# Substitutions in a Minibinder against a SnoaL-like Domain Protein

The target is a SnoaL-like domain-containing protein from *Dokdonia*, and the binder is a 63-residue minibinder. All structures and binding outcomes discussed here are computed, not measured, and whether any of these designs binds in reality is unknown.

Target sequence: MSNVDKQKLEVIKSYMTAYNSFDVEGMLKNLSPNVTFKNSTNEVVDLVTNGIDEFKAQAEKATSYFSNREQKIINTIQENGIITIDIDYTGTLAIDLPNGLKEGTILEMQGKSIFRFVGLQIIEINDFS

Starting binder sequence: MIEEIKRIIREIEEENGSPPDIIDIVIELYKFIDRTGLSPEDKEELKERLSKILMRALRALMF

This is the structural model for those sequences.
């Protein structure tokens, strides 16, 4: 792993630490102003943000639904400056929902995140589950 | 009318709106369905579709 690849991985770990602590400003720290974010479920894109302002707004909205959350790195692959991460996600609901899920329910899923960089700034995040 | 509710649900299923907005709409639809005179079976069918929409929106918020 090159020194640049090690630095990129540390940027991602910093991002995940901020995510896990509900620190939205910390999540933004190493994002390009032009960052794009895309989330896909079963190969269907269901959320896109363009630019850091849209990303921030979405990240802030997400925090109100959970009392605890964690992205945990399971595996890392680096290729041509792109870092691909297998992730275990957990989230504890902060509210009751009408489908029977209660406050305190722990939701778990596995996914993959692909990070693209210009220098040490993240320009693209593609999440898959 | 059940057909009107089904049409609204289909529009939500096909739409790429903000997950928090989708969750809010789904919660209101659950309340509305409970107040209808629909049969328990029809209510259950509609709520099952709403539950799938709700879970997809929640997953999107976890990323």
């Amino acid at each position: 792993m090159s020194n640049v690849d090690k630095q990129k991985l540390e940027v991602i770990k910093s991002y995940m630490t901020a995510y896990n602590s509900f620190d939205v400003e910390g999540m933004l720290k190493n994002l390009s102003p032009n960052v794009t974010f895309k989330n896909s479920t079963n190969e269907v894109v269901d959320l896109v943000t363009n630019g850091i302002d849209e990303f921030k707004a979405q990240a802030e909205k997400a925090t109100s639904y959970f009392s605890n959350r964690e992205q945990k790195i399971i595996n890392t692959i680096q290729e041509n400056g792109i870092i691909t991460i297998d992730i275990d996600y957990t989230g504890t609901l902060a509210i009751d929902l009408p489908n029977g899920l209660k406050e305190g329910t722990i939701l778990e899923m596995q996914g993959k995140s692909i990070f693209r960089f210009v220098g040490l700034q993240i320009i693209e995040i593609n999440d898959f589950s | 009318m059940i057909e009107e509710i089904k049409r609204i649900i289909r529009e939500i299923e096909e739409e790429n709106g903000s997950p928090p907005d989708i969750i809010d709409i789904v919660i209101e639809l659950y309340k509305f369905i409970d107040r209808t005179g629909l049969s328990p079976e029809d209510k259950e069918e509609l709520k099952e579709r709403l539950s799938k929409i709700l879970m997809r929106a929640l997953r999107a918020l976890m990323f």

The target site is largely apolar, with polar residues at its margins. Y65 and F66 lie beside K61 and A62; L97, P98, N99 and L101 form a loop region; L107 and M109 sit on strands, as do N39, T41 and D46. In the starting model, the binder covers this surface with two helices and its C-terminal end. P20 and I23 on helix 2 meet Y65, while I27 and Y30 reach P98. On helix 3, L54 and L58 pack against L97, R56 pairs with D46, and M62 lies among F66, Y89, T90, L107 and M109. F63 closes the chain against N39, Y89, M109 and D127. Each step below is compared with the parent, the best design so far.

## 1. I23L + M55F + A60G + L61F

Four substitutions enter together. In the parent, I23 packs on Y65, M55 on L101, and L61 on A62, Y65 and F66; A60 only grazes N39 and D46. Applied to this binder, the set is predicted to be detrimental to binding the target, and the parent stands. L23 and F55 keep their predecessors' contacts, whereas F61 gives up F66 for Q58 and K61, and P20 loses K61. Glycine tends to loosen helices, so A60G may contribute, but the four effects cannot be separated.

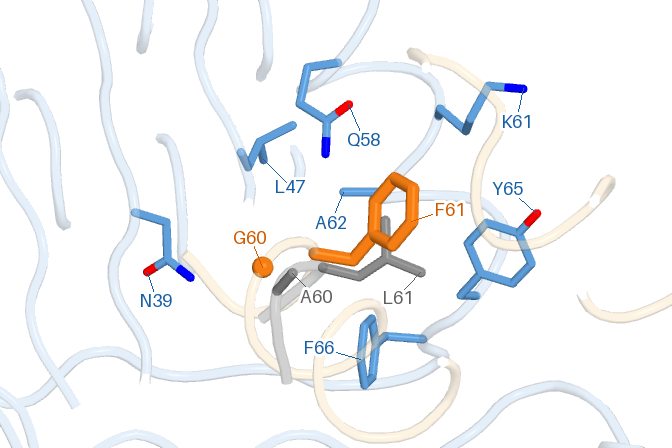
L61F and A60G near N39, L47, Q58, K61, A62, Y65 and F66, with the old side chains gray, the new ones orange and the target residues blue. Dashes in these pictures mark polar contacts in a single prediction; the text follows the consensus of the predictions, so the two can differ.

## 2. S18T + Y30F + A60K + L61Y

The parent's S18 lies near Q58 and K61 without firm contact, Y30 packs on P98 and N99, A60 grazes N39 and D46, and L61 covers A62, Y65 and F66. The thing to know about this combination is that it is predicted to weaken the interaction with the target; the parent is retained. K60 does gain a salt bridge with D46, and F30 keeps both of its neighbors. Y61, however, exchanges F66 for Q58 and K61. The bulkier aromatic ring may suit this position less well than leucine, though no single substitution can be blamed.

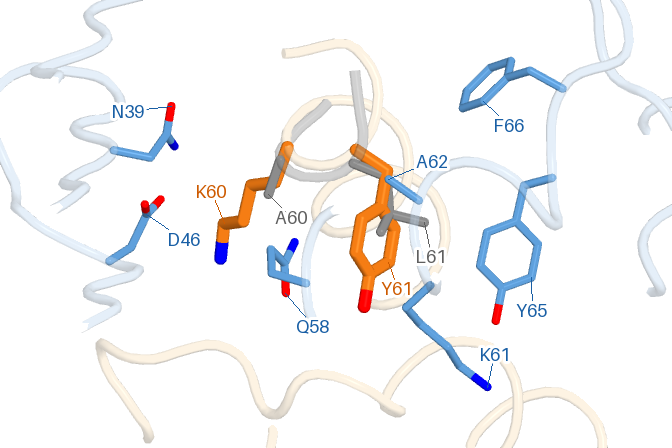
L61Y and A60K, shown with target residues N39, D46, Q58, K61, A62, Y65 and F66.

## 3. S18H

S18, in the loop before helix 2, has only marginal contact with Q58 and K61. As a variant of the parent, S18H is predicted to be an equally effective binder of the target, and it is not carried forward. H18 forms a backbone-to-backbone hydrogen bond with D46, G17 forms another with V45, and D24 gains a salt bridge with K61, while P20 no longer packs on K61. These gains may be offset by that loss, but the contacts alone do not settle the balance.

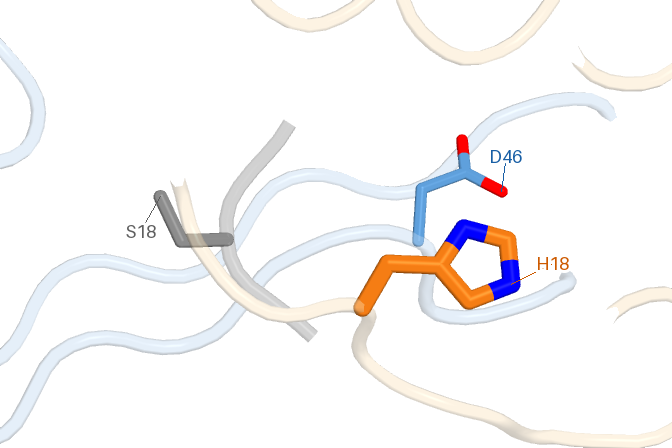
S18H beside target residue D46, with the old binder laid onto the new pose.

## 4. F63Q

F63 packs on N39, Y89, M109 and D127, a mixed neighborhood in which a phenyl ring can offer no hydrogen bond from its side chain. When F63Q is introduced into the parent, binding to the target is predicted to improve, and Q63 is carried forward. The new residue keeps all four packing contacts and adds hydrogen bonds to N39 and S129, along with one from its own backbone to Q71. The likely reason is that a polar amide satisfies polar partners that phenylalanine leaves unanswered.

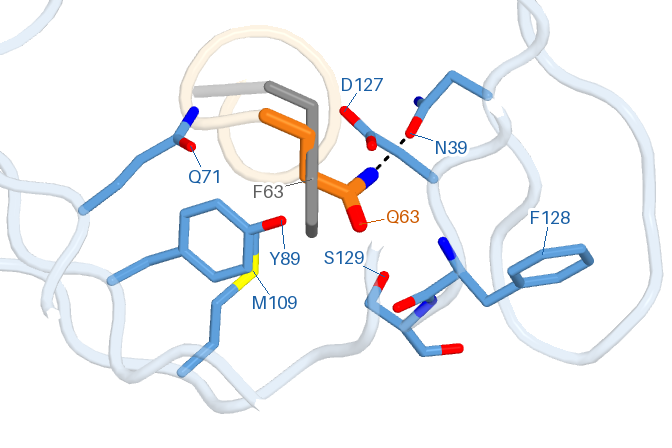
F63Q with target residues N39, Q71, Y89, M109, D127, F128 and S129.

## 5. P19L + P20K + L58N + Q63G

In the new parent, P19 packs on L47; P20 packs on Q58, K61 and Y65 and makes a backbone hydrogen bond to Y65; L58 packs on L97 and L107; and Q63 holds the contacts just described. Applied to this binder, the four substitutions together are predicted to be severely detrimental to binding the target, so the parent remains. The model does not place this variant reliably on the site, so no new contacts can be read. One plausible factor is the loss of apolar surface at position 58, but the combination hides each residue's share.

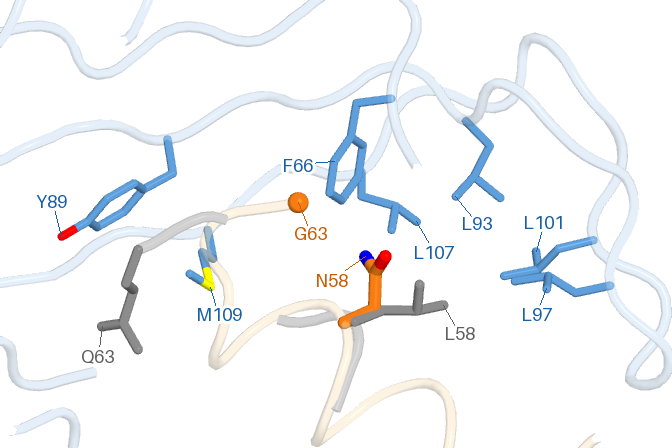
Q63G and L58N laid onto the earlier design's pose, with target residues F66, Y89, L93, L97, L101, L107 and M109.

## 6. P20F

P20 sits at the start of helix 2, against Q58, K61 and Y65, with its backbone hydrogen-bonded to Y65. The thing to know about P20F is that it is predicted to leave the interaction with the target about as strong as before; the parent stays. F20 packs on the same three residues and adds A62. In exchange, hydrogen bonds from S18 to Q58 and from D24 to Y65 disappear, and L61 leaves A62. Added aromatic packing may roughly compensate for the lost polar contacts.

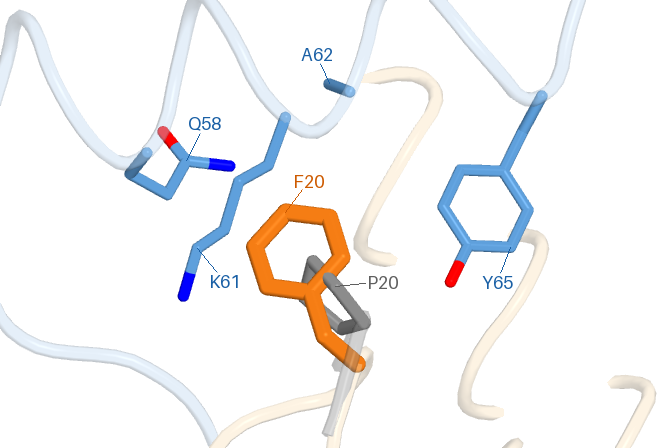
P20F with target residues Q58, K61, A62 and Y65.

## 7. L58E

L58, on helix 3, packs on L97 and L107. As a variant of the parent, L58E is predicted to be a far weaker binder of the target, and it is set aside. E58 still touches L97 and hydrogen-bonds to N99, but it loses L107. Elsewhere S18 and D24 gain polar contacts, while P19 leaves L47. The probable cause is a charged side chain in a leucine-rich pocket, a cost that one hydrogen bond does not appear to repay.

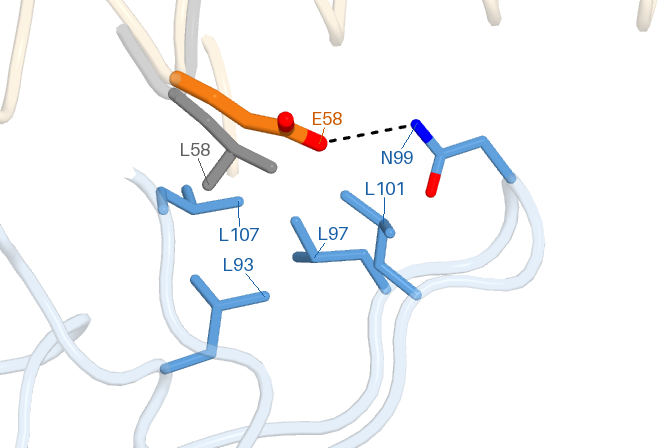
L58E with target residues L93, L97, N99, L101 and L107.

## 8. L54G

L54 packs on L97 and N99, one helical turn before L58. When L54G is introduced into the parent, binding to the target is predicted to weaken greatly, and L54 is kept. G54 has no lasting contact with the target, and the hydrogen bond from S51 to N99 is lost as well; Y30 gains one to the backbone of P98. Removing the whole apolar side chain probably leaves L97 poorly covered.

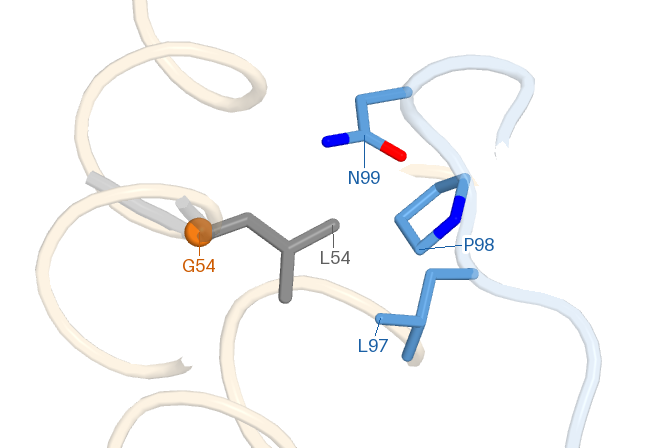
L54G with target residues L97, P98 and N99.

## 9. I25T

I25 is on helix 2 but makes no lasting contact with the target. Applied to this binder, I25T is predicted to be close to neutral for binding the target, and the parent is unchanged. T25 makes no contact either. Small shifts appear elsewhere: R56 packs on T41, while N16 loses its hydrogen bond to the backbone of V45 and Q63 loses the one to S129. A residue without target contacts would be expected to matter little to the interface.

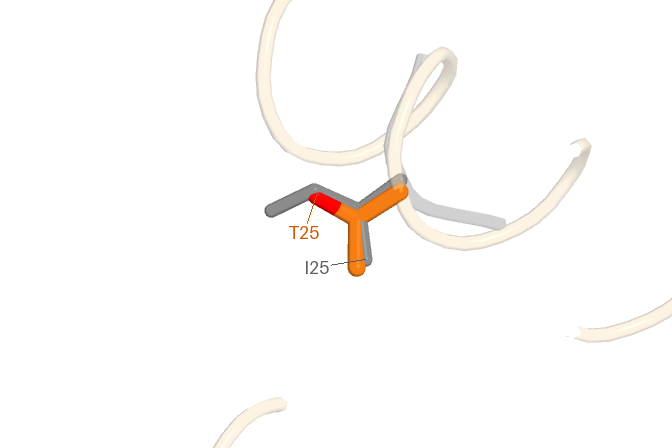
I25T on helix 2, where no target residue is close enough to be drawn.

## 10. I5L + P20F + L58I + R59Y

I5 has no target contact; P20 and L58 have the contacts already described; R59 packs on M109. The thing to know about this combination is that it is predicted to strengthen the interaction with the target, and all four substitutions are carried forward. F20 covers Q58, K61, A62 and Y65, I58 keeps L97 but not L107, and Y59 packs on both L107 and M109. M55 also reaches L107, and L54 reaches P98, although N16, S18 and D24 each lose a hydrogen bond. P20F alone is predicted to be roughly neutral, so it does not obviously explain the gain. The aromatic ring of Y59 on apolar L107 and M109 may help, but this remains untested in isolation.

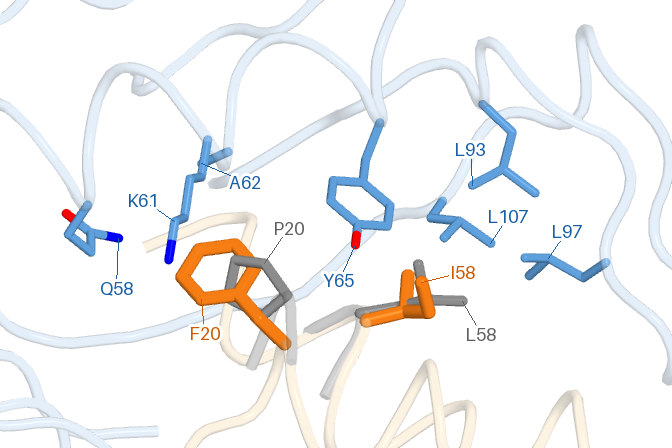
P20F and L58I with target residues Q58, K61, A62, Y65, L93, L97 and L107.

## 11. R56T

In the current parent, R56 packs on T41 and its side chain hydrogen-bonds to the T41 backbone. As a variant of the parent, R56T is predicted to be about as effective a binder of the target, and R56 stays. T56 merely brushes T41. The arginine's contacts therefore seem to add little net binding, perhaps because a charged side chain gives up favorable contact with water to make them.

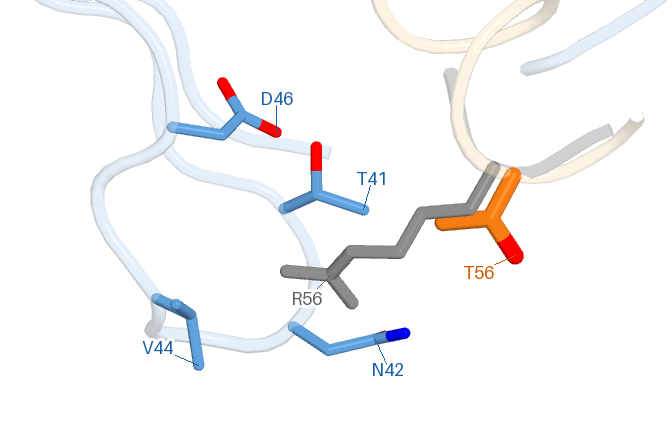
R56T with target residues T41, N42, V44 and D46.

## 12. F20W + I23M + R56I + L61F

F20 packs on Q58, K61, A62 and Y65; I23 on Y65; R56 on T41, with its hydrogen bond; and L61 on Y65 and F66. When these four substitutions are introduced into the parent, binding to the target is predicted to be greatly weakened, and none is kept. W20 gains L47 but leaves A62 and Y65. M23 holds Y65, I56 only grazes D46, and F61 adds K61 and A62 to its neighbors. I58 shifts from L97 to L93 and L107. The larger aromatic side chains may fit this surface poorly, but the result cannot be assigned to any one of them.

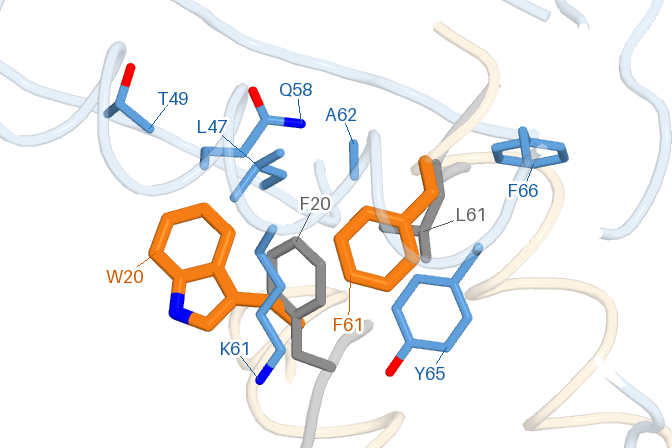
L61F and F20W with target residues L47, T49, Q58, K61, A62, Y65 and F66.

## 13. M62E

M62 packs on F66, Y89, T90, L107 and M109, and its backbone hydrogen-bonds to Y19. Applied to this binder, M62E is predicted to be detrimental to binding the target, and M62 is retained. E62 preserves most of these contacts and the backbone bond, loses M109, and gains a side-chain hydrogen bond to the backbone of G91. A negative charge among largely apolar neighbors is the likely penalty.

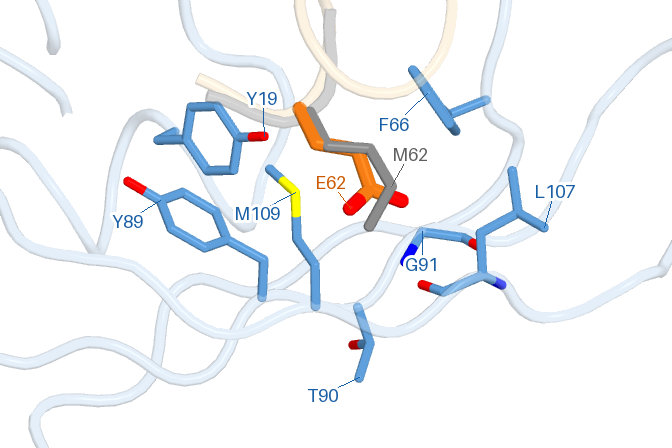
M62E with target residues Y19, F66, Y89, T90, G91, L107 and M109.

## 14. G17A

G17, in the loop before helix 2, comes near D46 without a firm contact. The thing to know about G17A is that it is predicted to leave the interaction with the target essentially alone; the parent is kept. A17 has the same marginal contact with D46. One added methyl group at the interface's edge would be expected to change little.

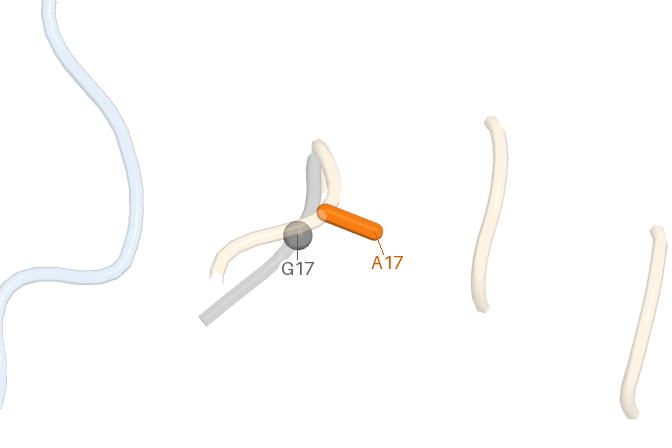
G17A in the loop before helix 2, where no target residue is close enough to be drawn.

## 15. P19H + S51T + L61M + Q63V

P19 packs on L47, S51 hydrogen-bonds to N99, L61 packs on Y65 and F66, and Q63 combines packing with hydrogen bonds to N39, S129 and Q71. As a variant of the parent, this combination is predicted to be a far weaker binder of the target, and it is not adopted. H19 has no lasting contact, T51 packs on N99 without the hydrogen bond, and M61 gains Q58 and A62. V63 loses every hydrogen bond and M109. Valine's inability to replace the amide's polar contacts may contribute, but the shares remain unresolved.

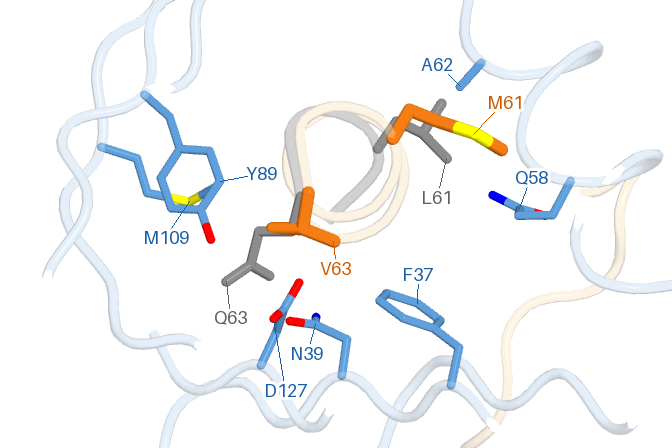
Q63V and L61M with target residues F37, N39, Q58, A62, Y89, M109 and D127.

## 16. Y30F

Y30 packs on P98 and N99. When Y30F is introduced into the parent, binding to the target is predicted to be left essentially unchanged, and Y30 remains. F30 packs on the same two residues. The ring probably supplies most of what this position offers, with little need for the hydroxyl.

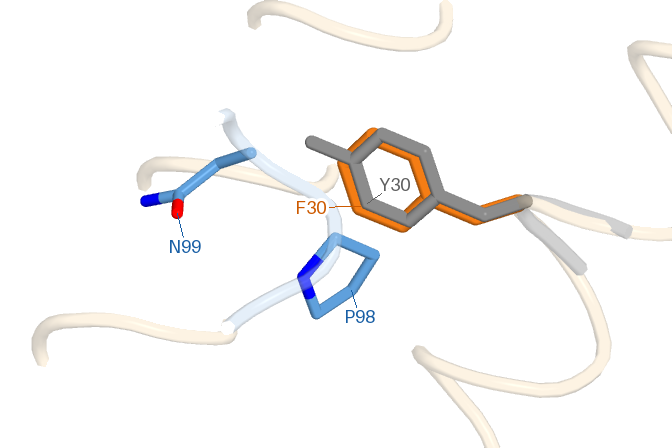
Y30F with target residues P98 and N99.

## The final design and what the target favors

The best design is the parent from step 10, carrying I5L, P20F, L58I, R59Y and F63Q. It is predicted to bind far more strongly than the starting design.

Final binder sequence: MIEELKRIIREIEEENGSPFDIIDIVIELYKFIDRTGLSPEDKEELKERLSKILMRAIYALMQ

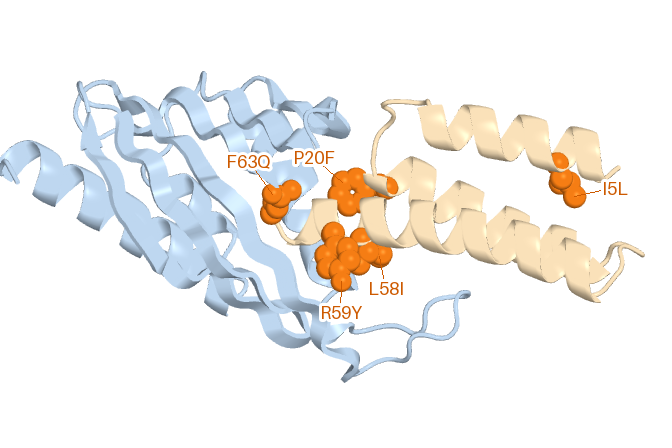
The whole final complex, with the target pale blue, the binder pale orange and the side chains that differ from the start shown as orange spheres.

The predictions favor a binder whose third helix presents apolar side chains to the target. Position 54 calls for leucine over L97 and N99, and glycine there is costly. Position 58 suits leucine or isoleucine against L97; glutamate is strongly disfavored, and asparagine appears only in a failed combination. Position 62 favors methionine over glutamate, even though glutamate finds a hydrogen bond. Tyrosine at 59 is promising against L107 and M109, but it arrives with other substitutions.

At position 63, a side chain that both packs and hydrogen-bonds is preferred: glutamine improves on phenylalanine, while glycine and valine occur only in losing sets. On helix 2, position 20 accepts proline or phenylalanine beside K61 and Y65, and position 30 needs an aromatic ring more than a hydroxyl. Leucine at 61 and proline at 19 are sensible to keep, since every set replacing either one loses, though neither is tested alone.

Positions 17, 18, 25 and 56 tolerate the single changes tried, which makes them reasonable places to adjust other properties. The main things to avoid are charge within the apolar pocket and the loss of side chains that cover it. A new polar contact is not sufficient in itself: it appears to help at the mixed edge around N39 and S129, but not in place of apolar packing at 58 or 62.